Target, a bacterial BolA family transcriptional regulator: MAMTIEEIEQFIITAVPDAKIEVTDMGGDGEHYSAVVTAASFKGLSRLAQHRLVYDAFGGRMGEELHALKLTTRIAE

Starting antibody Fv: VH: EVQLQESGPSLVKPSQTLSLTCSVTGDSITNNRLSWIRKFPGNKLEYMGYIARSGKTFYHPSLKSRISITRDTSKNQHYLQLSSVTTEDTATYYCANRNFDYWGEGTLVTVSA VL: DIVLTQSPATLSVTPGDSVSLSCRASQSVGPFLHWYQQKSHESPRLLIKYASILESGIPSRFSGSGSGTDFTLSINSVETEDFGMYFCQQILQNPDTFGGGTKLEIK

Folding the sequences together gives this model.
């Protein structure tokens, strides 16, 4: 079962509880999503570490329920 | 187990429309996005486009004016139409499922006068 | 389009050697990169999905690493059945794109 926007948001917020999250279904196909994740807890992390924190939230669901997620991370103040 | 099989003509003349069928067994095509990919002589792979589970299509921009991907859910089949073909469209054509873990065997289509 | 550049174009090795194949993306694709093997007259065979996850049924001598723009497929102790073409594919952004391939051939 492919993830919905709401499910994607729920997985991210569980892993990054202070995040503000904006998810878009790129092209409306239910396969390619874009997320902008803004969180204070990203402070001091490299961009690679920030992205790993978010992608790890999905665990083994990558490829099963989530096909593609383009990620932009921002540090909240 | 999901199985995919391409079928259609192996020879098409320039300016004609290439029409191929992807037959799917082991799953409903409404449960999966199915994609069309082609391999040119010289081992170059090109992603042509897909039809999503919703029926929405995406086409590679370079093919957008010439390509149509459709399906018939009652026959569990996908279709590729590529109009106005030239010899540069000679390739092996594949269909593949959403996760790319199942591919058809491929069908060689030669465009020649 | 996201361009994937594979290097080397050809890699000649003796069975038993360990090798690494490179795929570089023109912009970040995160972990959204697959690796395929394709032998003559066969369909592509998925080896590694999402940069590092070994596909079921693929021998453990294959592994993938990398994220973002720089990706590596590694084959520990190449076997004679491993010779053929190897392709990377990004699936993050439409249109999906493939690398130009690396030919793994016997020295």
């Amino acid at each position: 079962m492919a993830m919905t926007i709401e499910e994607i948001e729920q997985f991210i917020i569980t892993a990054v509880p202070d995040a503000k999250i904006e998810v878009t279904d790129m092209g409306g196909d239910g396969e390619h999503y874009s997320a902008v994740v803004t969180a204070a807890s990203f402070k001091g992390l490299s961009r690679l570490a920030q992205h790993r924190l978010v992608y790890d939230a999905f665990g083994g669901r990558m490829g099963e329920e989530l096909h593609a997620l383009k990620l932009t991370t921002r540090i909240a103040e | 187990e999901v199985q995919l099989q391409e079928s259609g003509p192996s020879l098409v003349k320039p300016s004609q429309t290439l029409s191929l069928t992807c037959s799917v067994t082991g799953d409903s095509i409404t449960n999966n996005r199915l994609s069309w990919i082609r391999k040119f002589p010289g081992n170059k792979l090109e992603y042509m486009g897909y039809i999503a589970r919703s029926g929405k299509t995406f086409y590679h921009p370079s093919l957008k004016s010439r390509i149509s991907i459709t399906r018939d859910t009652s026959k569990n089949q996908h279709y590729l139409q590529l109009s106005s073909v030239t010899t540069e469209d000679t390739a092996t054509y594949y269909c593949a499922n959403r996760n790319f873990d199942y591919w058809g065997e491929g069908t060689l289509v030669t465009v020649s006068a | 389009d996201i361009v994937l550049t594979q290097s080397p174009a050809t890699l000649s090795v003796t069975p038993g050697d360990s090798v690494s194949l490179s795929c570089r993306a023109s912009q970040s694709v995160g972990p959204f990169l697959h690796w395929y093997q394709q032998k003559s007259h066969e369909s592509p065979r998925l080896l590694i999905k999402y940069a590092s996850i070994l596909e079921s049924g693929i021998p453990s001598r294959f592994s993938g690493s990398g994220s973002g723009t720089d990706f590596t497929l590694s084959i520990n102790s190449v076997e004679t059945e491993d010779f053929g073409m190897y392709f990377c594919q990004q699936i993050l952004q439409n249109p999906d794109t493939f690398g130009g391939g690396t030919k793994l051939e016997i020295k």

The starting design meets a helix at Tyr55, strands at His32 and Ala68 to Lys70, and loops carrying Asp29, Glu31 and Met62 to His67. Antibody residues are marked HC (heavy chain) or LC (light chain) and numbered sequentially along each chain; unmarked residues are the target's. All structures and binding outcomes here are computed, not measured.

The first trial puts glutamate in place of HC Arg98, which salt-bridges Glu31 and hydrogen-bonds to Glu64's backbone, and tyrosine in place of LC Asn94, which grazes Asp29 and His32. Does the variant bind more or less avidly than the start?

Result: Much less avidly, the model predicts, and no reliable pose emerges. Glutamate facing Glu31 plausibly turns attraction into repulsion. The start remains the working design.

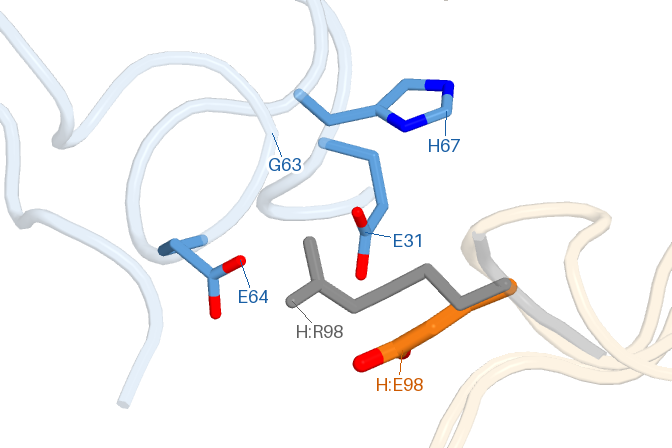
Glutamate in place of HC Arg98, overlaid on the earlier pose near Glu31 and Glu64, with the old side chain gray, the new orange and target residues blue. The close-ups each come from a single predicted structure, whose polar contacts are dashed; the discussion ignores those that don't recur across predictions.

Next come arginine in place of LC Lys49, a framework residue without steady contact, and phenylalanine in place of LC Tyr50, which touches Met62 and Gly63 and hydrogen-bonds to His67's backbone. Which way does affinity shift?

Result: Sharply downward, as predicted. Without a dependable pose, contacts cannot explain why such conservative substitutions fare badly.

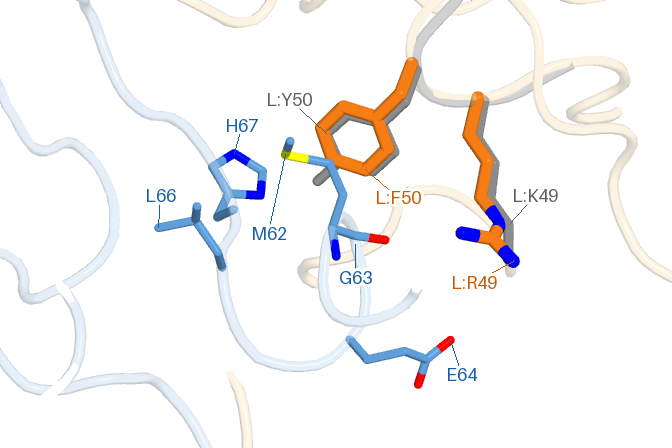
LC Arg49 and LC Phe50, overlaid on the earlier pose near Met62, Glu64 and His67.

Does serine in place of HC Arg98, Glu31's partner, with valine in place of LC Ile91, which rests against His67, outperform the working design?

Result: No, it is predicted to underperform. Valine still reaches His67, but serine holds no steady contact, suggesting that the arginine's bonds are missed.

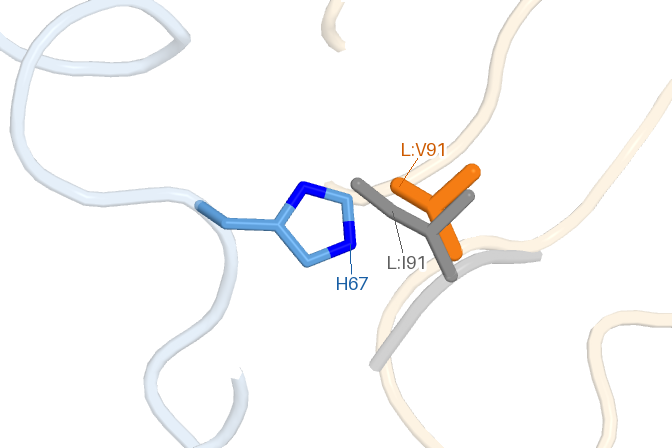
Valine in place of LC Ile91, beside His67.

Now take tryptophan in place of LC Pro31, which leans on Tyr55, and asparagine in place of LC Tyr50, beside Met62, Gly63 and His67. Is binding more or less avid?

Result: Far less avid in the model, with no trustworthy pose. Tryptophan may crowd the helix, and polar asparagine may suit Met62 poorly.

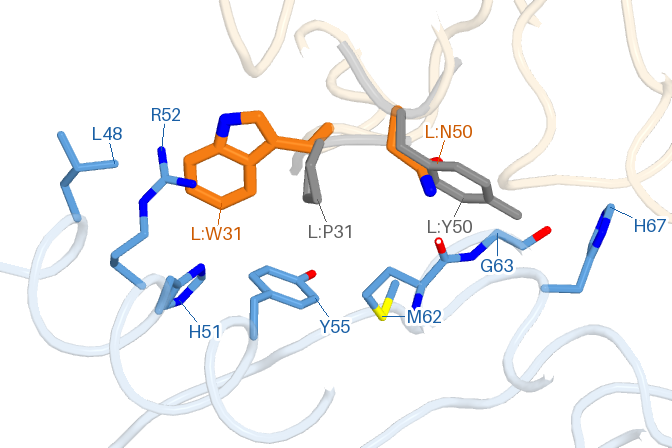
LC Trp31 and LC Asn50, with Tyr55, Met62 and His67.

HC Tyr50 hydrogen-bonds to Asp29 and touches His32, while LC Gln93 brushes Lys70. Where does affinity go with lysine in place of HC Tyr50 and aspartate in place of LC Gln93?

Result: Predicted affinity drops steeply, and the pose is uncertain. Both charges look complementary, but lysine may be a poor replacement for the ring.

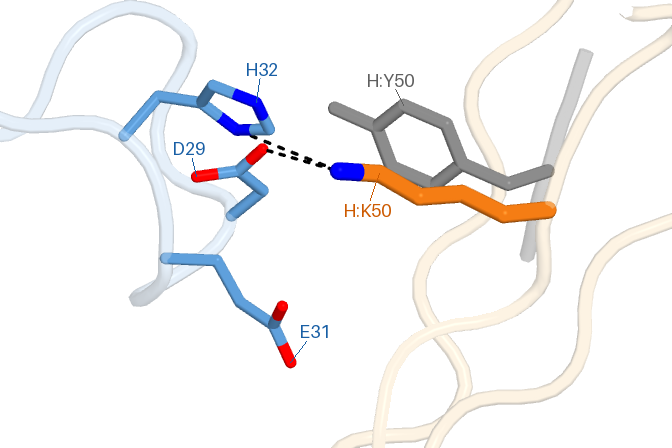
Lysine in place of HC Tyr50, near Asp29, Glu31 and His32.

Does isoleucine in place of LC Leu92, which lies against Leu69 and Lys70, with glutamate in place of LC Gln93, at Lys70's fringe, outperform the working design?

Result: Yes, it is predicted to, and both substitutions carry forward. Isoleucine keeps the same partners, while glutamate forms a salt bridge to Lys70, a likely source of the gain.

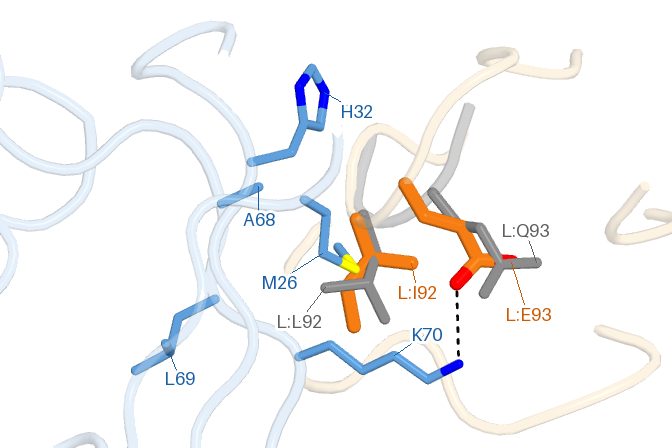
LC Ile92 and LC Glu93, with Leu69 and Lys70.

This trial pairs glutamate in place of HC Arg98, still bonded to Glu31 and Glu64, with asparagine in place of LC Phe32, which nestles among Tyr55, Met62, His67, Ala68 and Leu69. Is binding more or less avid?

Result: The prediction is much less avid, with no settled pose. Charge repulsion and an emptied hydrophobic patch could each be responsible.

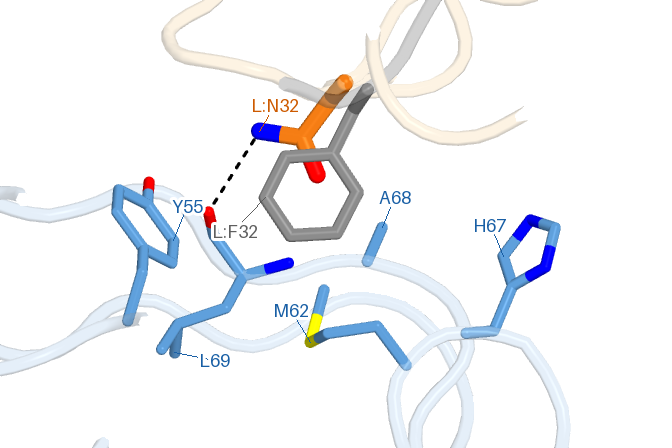
Asparagine in place of LC Phe32, among Tyr55, Met62 and Leu69.

How does affinity move with lysine in place of HC Arg33, now only skimming Glu31 and His67, and leucine in place of LC Asn94, at the edge of Asp29 and His32?

Result: Downward, in the model. Lysine touches Glu31 and hydrogen-bonds to His67, and leucine meets His32. However, HC Lys56 loses its hydrogen bond to Gly27's backbone, which may offset those additions.

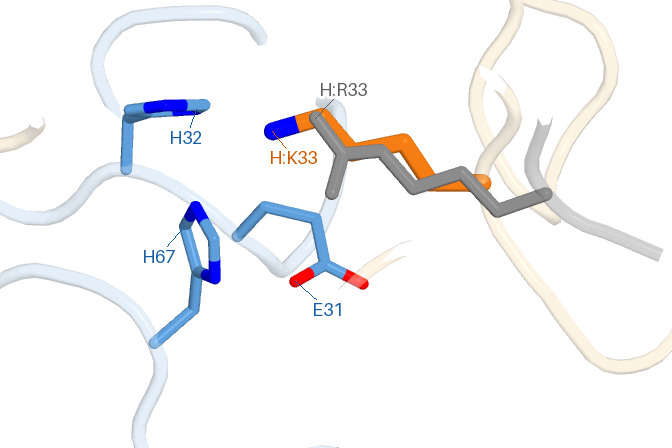
Lysine in place of HC Arg33, near Glu31 and His67.

Does glycine in place of HC Ala52, which grazes Asp29, with arginine in place of LC Asn94, loosely near Asp29 and His32, outperform the working design?

Result: No, modelled binding is weaker. Arginine salt-bridges Asp29, hydrogen-bonds to Met26's backbone and touches His32, but glycine makes no steady contact and HC Tyr50 leaves His32. The newcomer may be displacing useful packing.

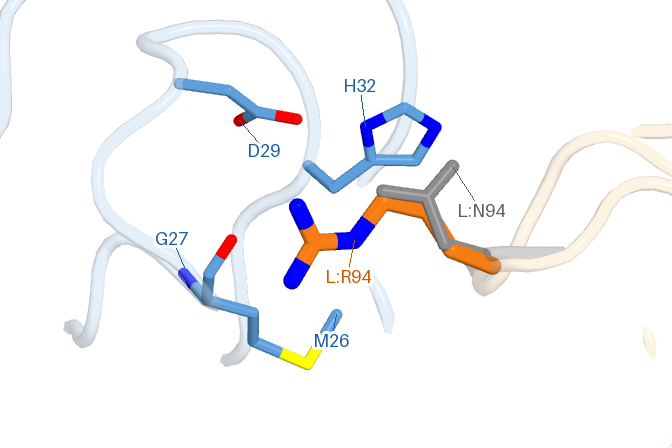
Arginine in place of LC Asn94, with Met26, Asp29 and His32.

Consider glutamate in place of LC Gln27, barely reaching Lys70, and threonine in place of LC Ile92, against Leu69 and Lys70. Does the variant bind more or less avidly?

Result: Less avidly, by prediction. Glutamate salt-bridges Lys70, but threonine loses Leu69. A second acid for that lysine may not repay a smaller, more polar side chain on the strand.

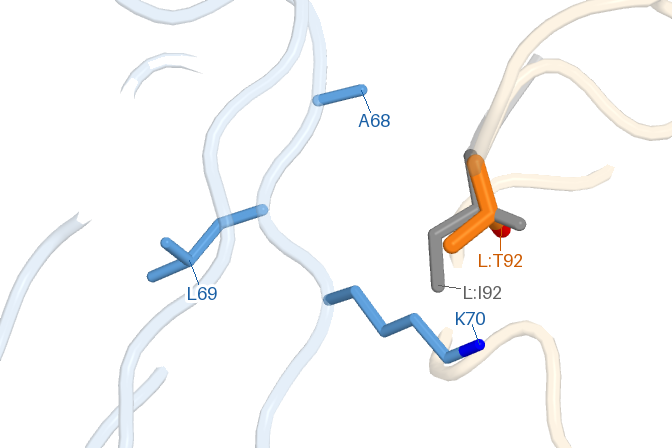
Threonine in place of LC Ile92, beside Leu69 and Lys70.

Which way does affinity shift with phenylalanine in place of LC Gly30, which scarcely touches Tyr55, and glutamate in place of LC Ser52, which has no steady partner?

Result: Upward, the model says, and both join the working design. Phenylalanine reaches Leu48 and glutamate salt-bridges Arg52. This wider grip on the helix seems to outweigh LC Phe32 losing His67 and LC Ile92 losing Leu69. Meanwhile, HC Arg33 takes over the Glu31 salt bridge from HC Arg98.

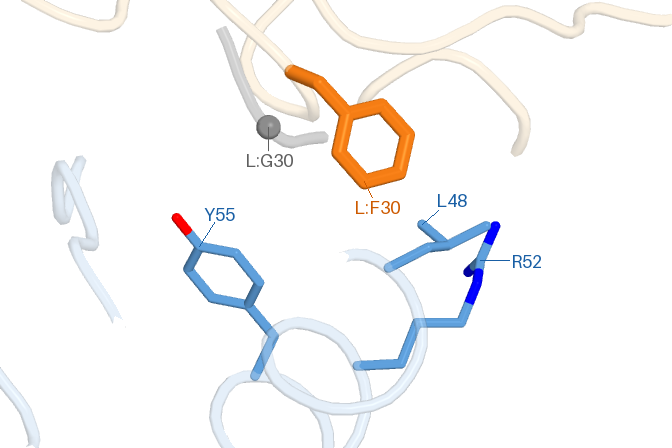
Phenylalanine in place of LC Gly30, with Leu48, Arg52 and Tyr55.

LC Pro31 rests on Tyr55, while LC Tyr50 covers Met62 and Gly63 and hydrogen-bonds to the backbones of Gly63 and His67. Does methionine in place of LC Pro31, with alanine in place of LC Tyr50, outperform the working design?

Result: Yes, by a wide predicted margin, and both are kept. Methionine spans Tyr55 and Met62, alanine retains Met62, and HC Arg98 reclaims the Glu31 salt bridge. Removing the ring may make room for methionine, though neither substitution is tested alone.

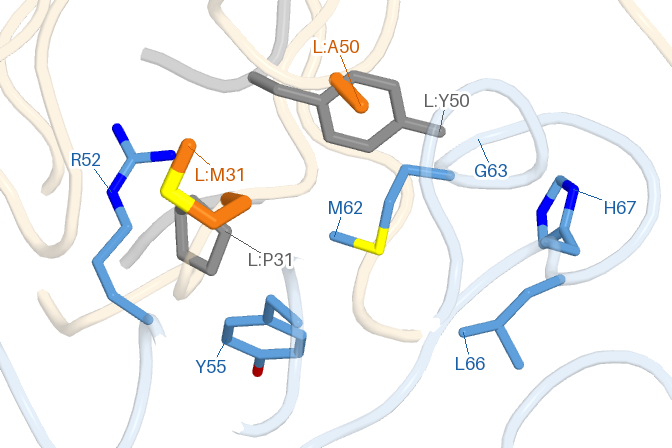
LC Met31 and LC Ala50, with Tyr55 and Met62.

Try serine in place of LC Glu52, Arg52's salt-bridge partner, and leucine in place of LC Ile92, now touching Ala68, Leu69 and Lys70. Is binding more or less avid?

Result: Far less avid, as computed. Serine has no steady partner and leucine keeps only Lys70. Both the lost charge pair and the poorer strand fit probably matter.

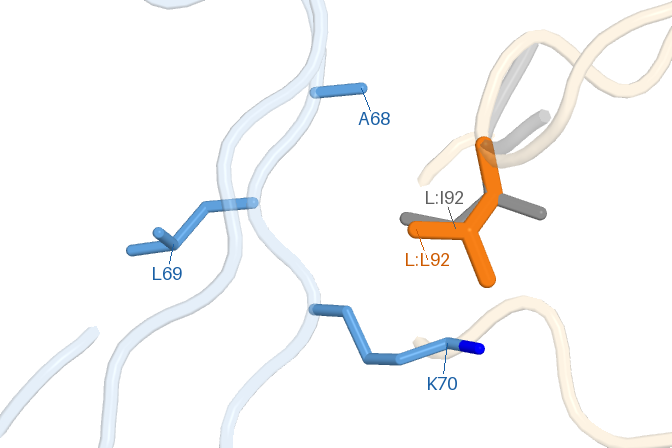
Leucine in place of LC Ile92, by Ala68, Leu69 and Lys70.

Where does affinity head with glutamine in place of LC Phe30, now against His51, Tyr55, Lys70 and Leu71, and tyrosine in place of LC Ala50, on Met62?

Result: Steeply downward, in the prediction. Glutamine hydrogen-bonds to Tyr55 and Leu71's backbone but loses His51. Tyrosine regains its backbone bonds, while HC Arg98 again cedes Glu31 to HC Arg33. The added hydrogen bonds apparently cannot replace the nonpolar fit.

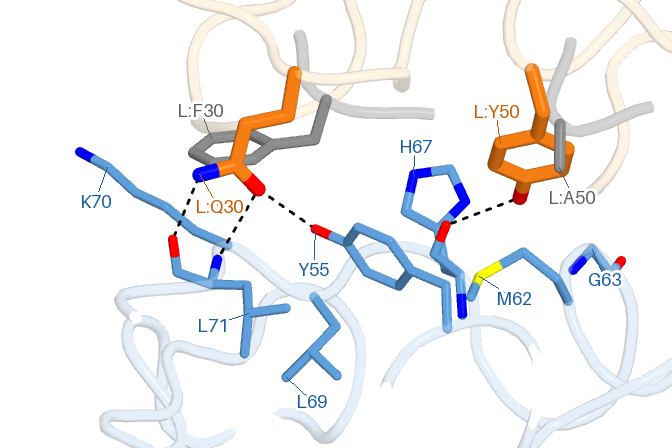
LC Gln30 and LC Tyr50, with Tyr55, Met62, His67 and Leu71.

Does glutamine in place of HC Arg33, which hydrogen-bonds to His67, with valine in place of LC Ile53, which touches Gly60 and Met62, outperform the working design?

Result: No, they are predicted to perform about alike, so the working design stands. Glutamine hydrogen-bonds to Glu31 instead, and valine only skims the loop, suggesting some tolerance at these positions.

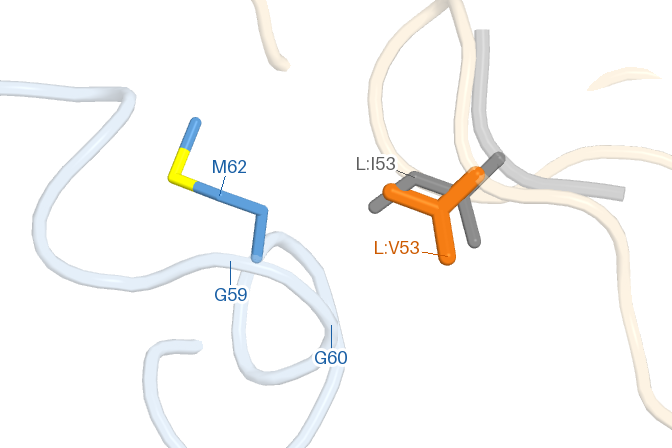
Valine in place of LC Ile53, near Gly59, Gly60 and Met62.

The best design carries LC Phe30, Met31, Ala50, Glu52, Ile92 and Glu93, with the heavy chain unchanged. It has a confidently modelled interface and is predicted to bind far better than the start.

Final design: VH: EVQLQESGPSLVKPSQTLSLTCSVTGDSITNNRLSWIRKFPGNKLEYMGYIARSGKTFYHPSLKSRISITRDTSKNQHYLQLSSVTTEDTATYYCANRNFDYWGEGTLVTVSA VL: DIVLTQSPATLSVTPGDSVSLSCRASQSVFMFLHWYQQKSHESPRLLIKAAEILESGIPSRFSGSGSGTDFTLSINSVETEDFGMYFCQQIIENPDTFGGGTKLEIK

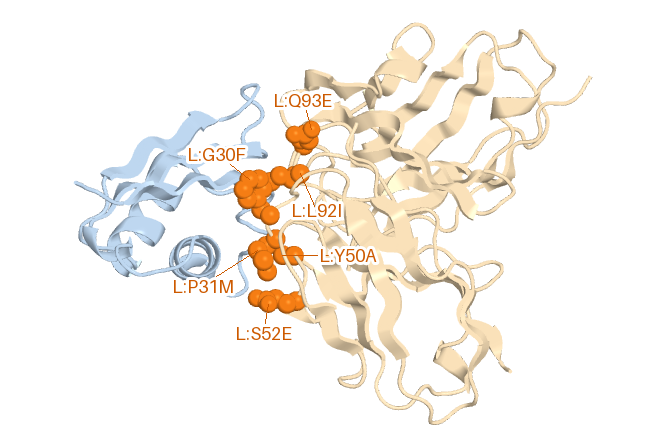
The final complex, with the target pale blue, the binder pale orange and side chains that differ from the start as orange spheres.

Since substitutions come in pairs, individual preferences remain inferences. The predictions favor a nonpolar core around Tyr55, Met62 and Leu69: aromatic rings at LC 30 and 32, methionine at LC 31 paired with a small alanine at LC 50, and isoleucine at LC 92. Around it they favor matched charges, with glutamates at LC 52 and 93 for Arg52 and Lys70, and arginine at HC 98 for Glu31. HC Tyr50 is worth keeping beside Asp29. They disfavor an acid facing Glu31, polar replacements in the core, and bulkier residues at LC 94, even when these add contacts.